# Tuning a minibinder against thiamine diphosphokinase

The target is an archaeal thiamine diphosphokinase, or possibly one domain of it.

Target sequence: MRAFVWCNGDLPSEEIIFNLGEISPLFAVDGGADKARTLGFDVIEIFGDLDSVDIEKYTTKKTLLESQKISDLTKTIGELSERGFTEFDILGAEGGDTGHMLGVWGSLAEISVDLTIRLYHENSTTHRITSASGNFEINMEKDRIFSVFALSKCQNVCVKGAKWEIKNEEFDLSTKGLHNKSLGDPITISGNGILALIIEN

Starting minibinder, 85 residues: FREEVLEFIAESEAFIDEMQAVIDRPSSKKELREAIAATQARMGRTRGVIAEVDEKTGDIELIEMLYDVMQELNKRLMKLFKLAQ

The site spans helices and loops of the target. It includes the stretch from R37 to D42, along with acidic E14, aromatic F18 and basic K57. The binder faces it with helices 2 and 3.

All structures and binding outcomes here are computed rather than measured. Each trial applies one or two swaps to the parent sequence, meaning the best design so far.

## Trial 1: E64K

The E64K variant is predicted to bind worse. Binder E64, on helix 3, forms a salt bridge with target R37, whereas the lysine variant cannot be placed reliably. Repulsion between two positive side chains is a likely cause. E64 stays.

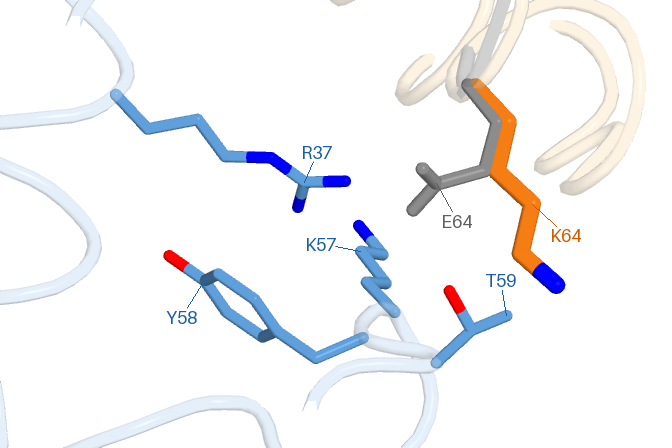
E64K overlaid on the parent's pose near target R37, K57, Y58 and T59, with the old side chain gray, the new one orange and target residues blue. Dashes in these pictures mark polar contacts in a single prediction; a bond that most other predictions lack is treated as absent in the text.

## Trial 2: E13Q and M70L

Given E13Q and M70L, the variant is expected to surpass the parent sequence in binding. Binder position 13, on helix 1, makes no lasting contact either way. On helix 3, M70 only grazes target T38, L39 and G40, while leucine packs against T38 and G40.

Binder N74 gains a hydrogen bond to the target's G40 backbone, although Q40 loses its bond to target E14 and R47 its packing on target T38. Leucine's fit may explain the gain, but neither swap is tested alone. Both carry forward.

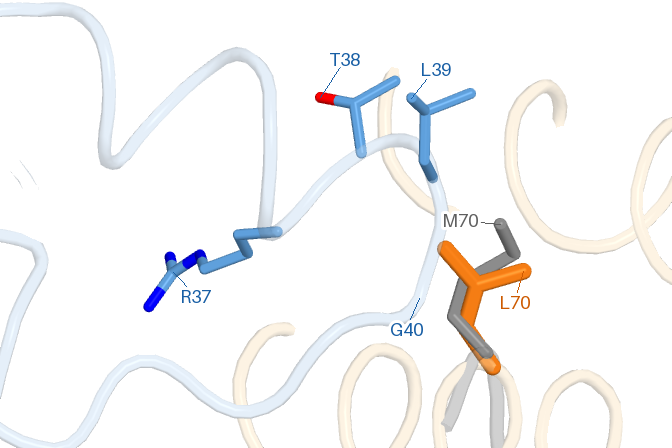
M70L beside target R37, T38, L39 and G40.

## Trial 3: D68A

Under D68A, the modelled interface becomes neither stronger nor weaker. Although position 68 lies on binder helix 3, neither side chain steadily touches the target. The parent sequence keeps D68.

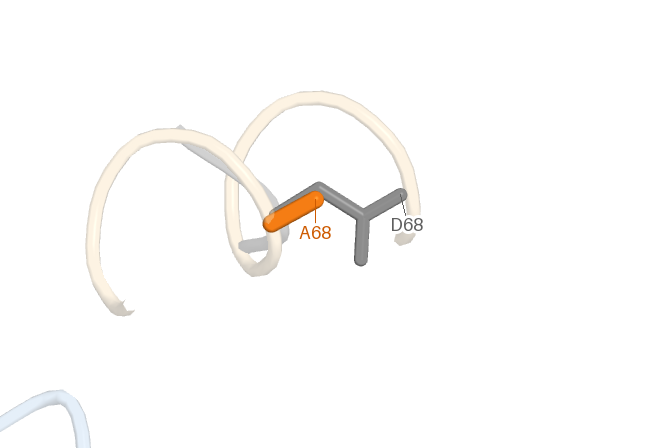
D68A, with no target residue close enough to draw.

## Trial 4: Q71V

With Q71V, interaction with the target is predicted to be favoured. Both side chains rest against target D42 from helix 3, and binder D54 gains packing against target K57. The compact, less flexible valine may fit this spot more neatly. V71 joins the parent sequence.

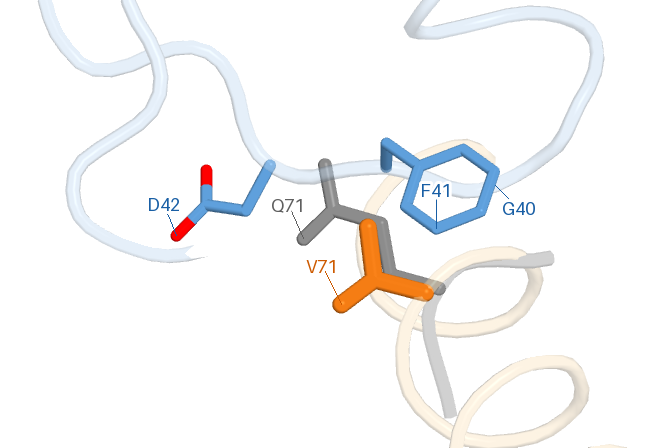
Q71V beside target G40, F41 and D42.

## Trial 5: E64F

The E64F variant probably binds far less strongly, according to the prediction. Glutamate pairs with target R37 and now also packs on T59. Phenylalanine lies against target K57, Y58 and T59 but cannot form the salt bridge, and binder D54 and L70 lose their packing. New nonpolar contact seems a poor trade for these losses, and the swap is dropped.

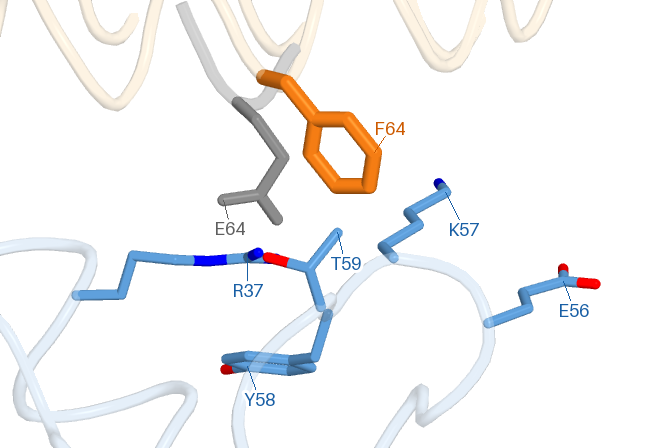
E64F among target R37, E56, K57, Y58 and T59.

## Trial 6: V22I and A41E

For the variant with V22I and A41E, computed binding is about the same. Binder positions 22 (helix 1) and 41 (helix 2) have no stable target contact before or after. Packing of binder D54 on target K57 and of binder K82 on target F18 disappears at little apparent cost. Neither swap is kept.

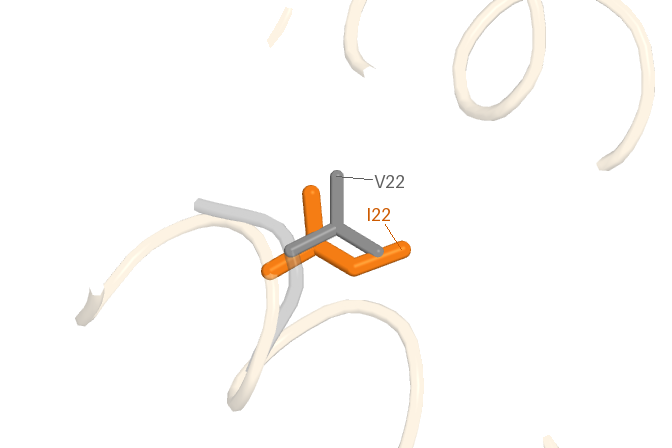
V22I, with no target residue near enough to show.

## Trial 7: V71A

Given V71A, binding is expected to fall short of the parent sequence's. Valine packs against target D42, while alanine only brushes G40 and D42. A single methyl group is probably too short to fill the space, so V71 stays.

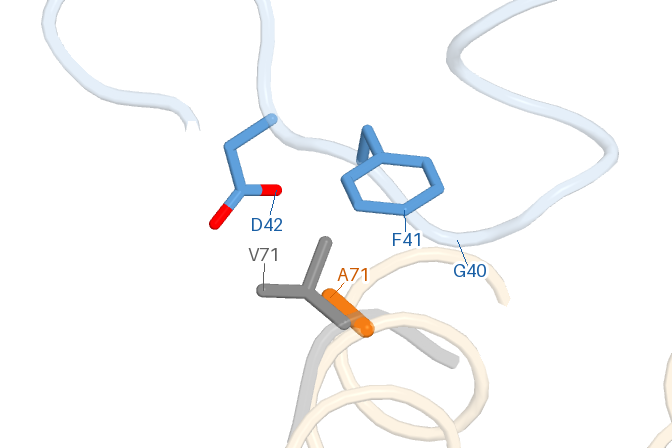
V71A beside target G40, F41 and D42.

## Trial 8: E64Q and Y67F

Under E64Q and Y67F, the interface is predicted to weaken. At binder position 64, the salt bridge to target R37 becomes a hydrogen bond and packing on T59 is lost. Binder D54 also stops packing on target K57.

Either ring at position 67, one turn along helix 3, lies against target R37. Lost charge is therefore the likelier cause, though this trial cannot separate the swaps. Both are discarded.

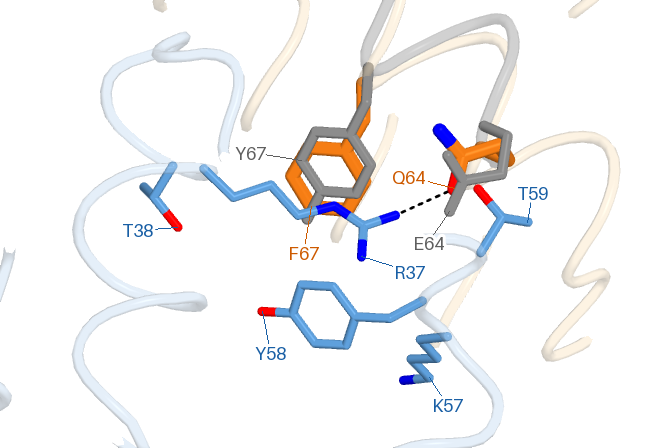
E64Q and Y67F near target R37, T38, K57, Y58 and T59.

## Trial 9: R47L

With R47L, the modelled interaction is strongly disfavoured. In the current parent sequence, R47 on helix 2 packs against target T38 and hydrogen-bonds to its backbone. Leucine's side chain cannot make that bond, which may contribute, but the variant has no trustworthy pose to inspect. R47 stays.

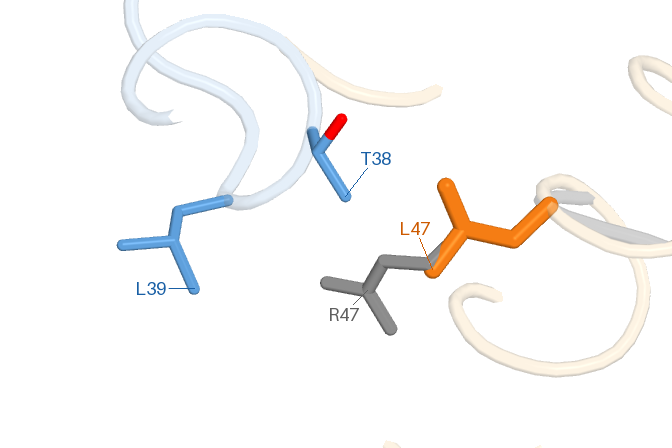
R47L overlaid on the parent's pose beside target T38 and L39.

## Trial 10: R47H and E64Q

The variant with R47H and E64Q is predicted to bind much less strongly. Histidine preserves both kinds of contact with target T38, but Q64 loses target R37 and retains only T59. Binder L70 loses its packing on target T38 and G40, while binder I60 settles against target E56.

The missing salt bridge and a shift to accommodate the shorter histidine could both matter. Neither swap is kept.

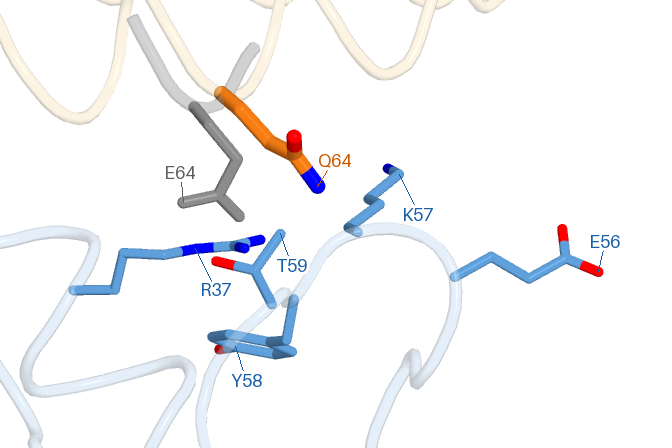
E64Q among target R37, E56, K57, Y58 and T59.

## Trial 11: S28T

The S28T variant binds much like the parent sequence in the model. This binder loop position holds no steady target contact, with or without threonine's extra methyl. S28 remains.

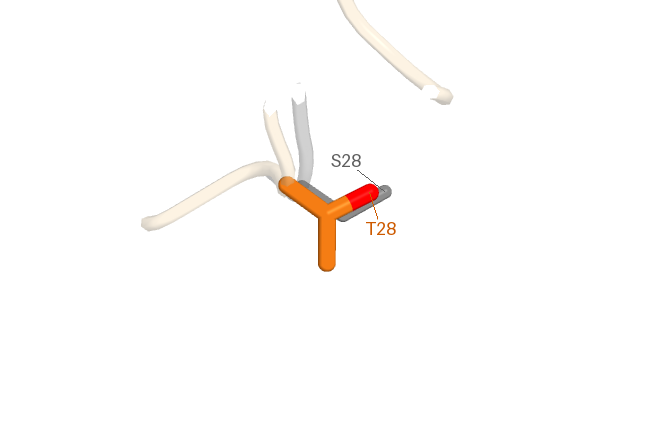
S28T, with no target residue within drawing range.

## Trial 12: A84L

Given A84L, the variant is expected to roughly equal the parent sequence in binding. At the end of binder helix 3, neither alanine nor the larger leucine engages the target. The swap is left out.

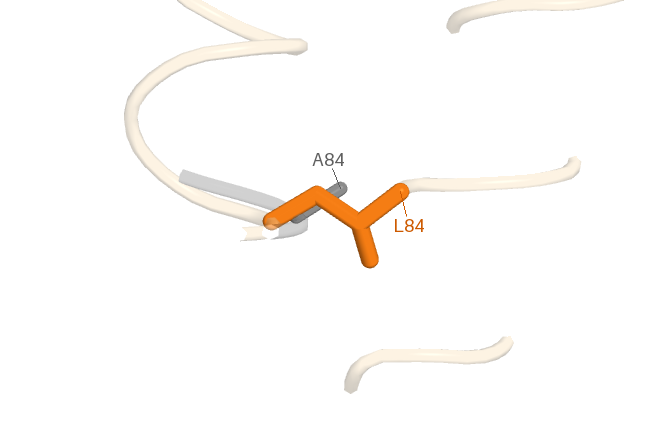
A84L, with no target residue close enough to appear.

## Trial 13: Q40R and A41E

Under Q40R and A41E, the computed interface becomes stronger. On binder helix 2, Q40 has no steady partner at this stage, whereas arginine forms a salt bridge with target E14. On helix 3, L77 and M78 take over from K82 and Q85 in packing against target F18, and M78 also meets target F41.

Binder position 41 still makes no lasting contact, and A41E made little difference alongside V22I. That points to arginine as the likely contributor, although it is not tested alone. Both swaps carry forward.

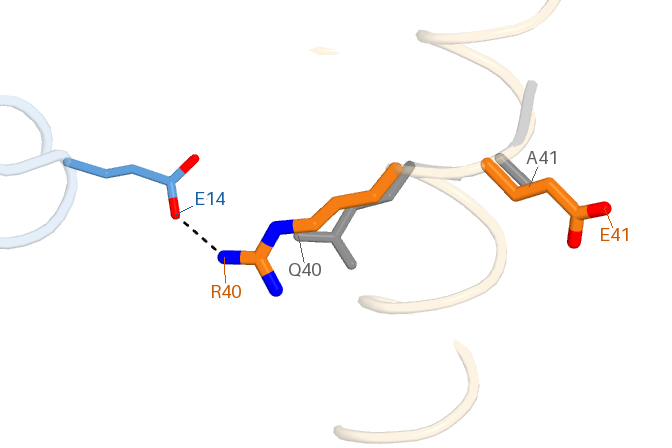
Q40R and A41E with target E14.

## Trial 14: M43I

With M43I, interaction with the target is predicted to be disfavoured. M43, on binder helix 2, just reaches target L39, and isoleucine loses that touch. So faint a contact does not fully explain the result. M43 stays.

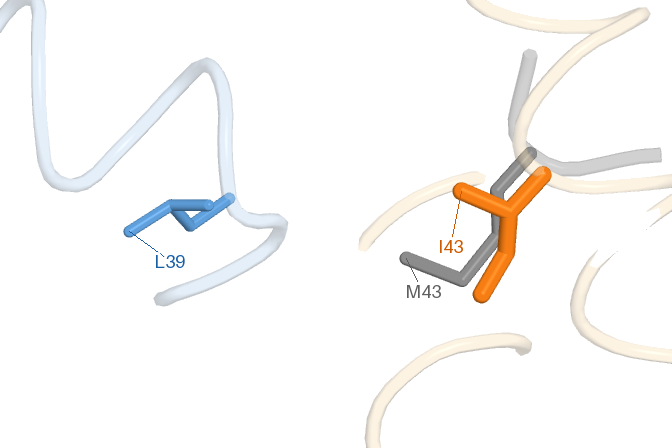
M43I near target L39.

## Trial 15: I60V and Y67F

The variant with I60V and Y67F is expected to bind about as strongly as the parent sequence. On binder helix 3, I60 skims target E56, and valine skims E56 and K57. F67 keeps the packing on target R37, so the tyrosine hydroxyl appears dispensable. This supports lost charge as the explanation for trial 8. Neither swap is adopted.

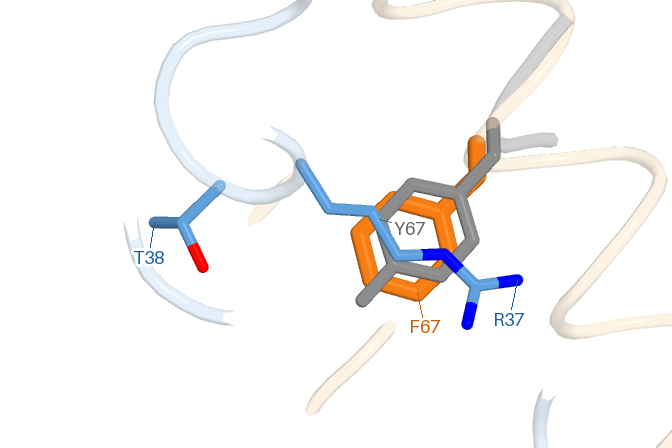
Y67F beside target R37 and T38.

## Trial 16: R40Q and R47K

For the variant with R40Q and R47K, predicted binding is far worse. Binder Q40 gives up the salt bridge to target E14, and K47 packs on target T38 without the backbone hydrogen bond. Binder L77 and M78 lose their aromatic partners, while Q85 returns to target F18.

Lysine keeps the charge but apparently lacks arginine's bonding geometry, though each swap's share of the loss is unknown. Both are rejected.

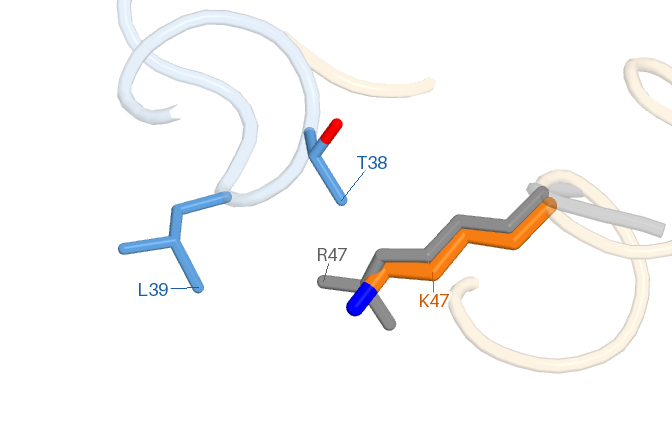
R47K beside target T38 and L39.

## What this target wants from a binder

The best design comes from trial 13. It carries E13Q, Q40R, A41E, M70L and Q71V, and is predicted to bind far better than the start, with a confidently modelled interface.

Final sequence: FREEVLEFIAESQAFIDEMQAVIDRPSSKKELREAIAATRERMGRTRGVIAEVDEKTGDIELIEMLYDVLVELNKRLMKLFKLAQ

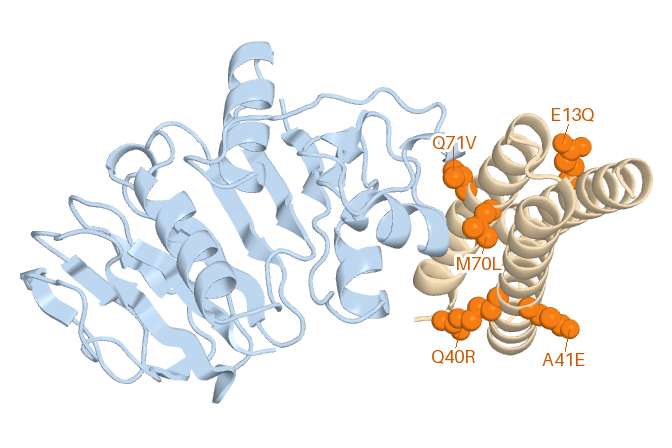
The final complex, with the target pale blue, the binder pale orange and side chains that differ from the start as orange spheres.

The predictions favour complementary charges: binder R40 with target E14, binder E64 with target R37, and binder D54, which is never varied, with target K57. They also favour arginine at binder position 47, bonded to the target's T38 backbone.

Around these, the preferred design packs L70 against target T38 and G40, V71 against target D42, and tyrosine or phenylalanine at position 67 against target R37. Binder N74 bonds to the target's G40 backbone, and L77, M78 and F81 gather around target F18, though these four positions are not tested directly.

The predictions argue against removing the negative charge at binder position 64, replacing R47, shrinking V71 to alanine or changing M43 to isoleucine. The swaps tried at binder positions 22, 28, 68 and 84, which lack steady target contact, bring no predicted gain.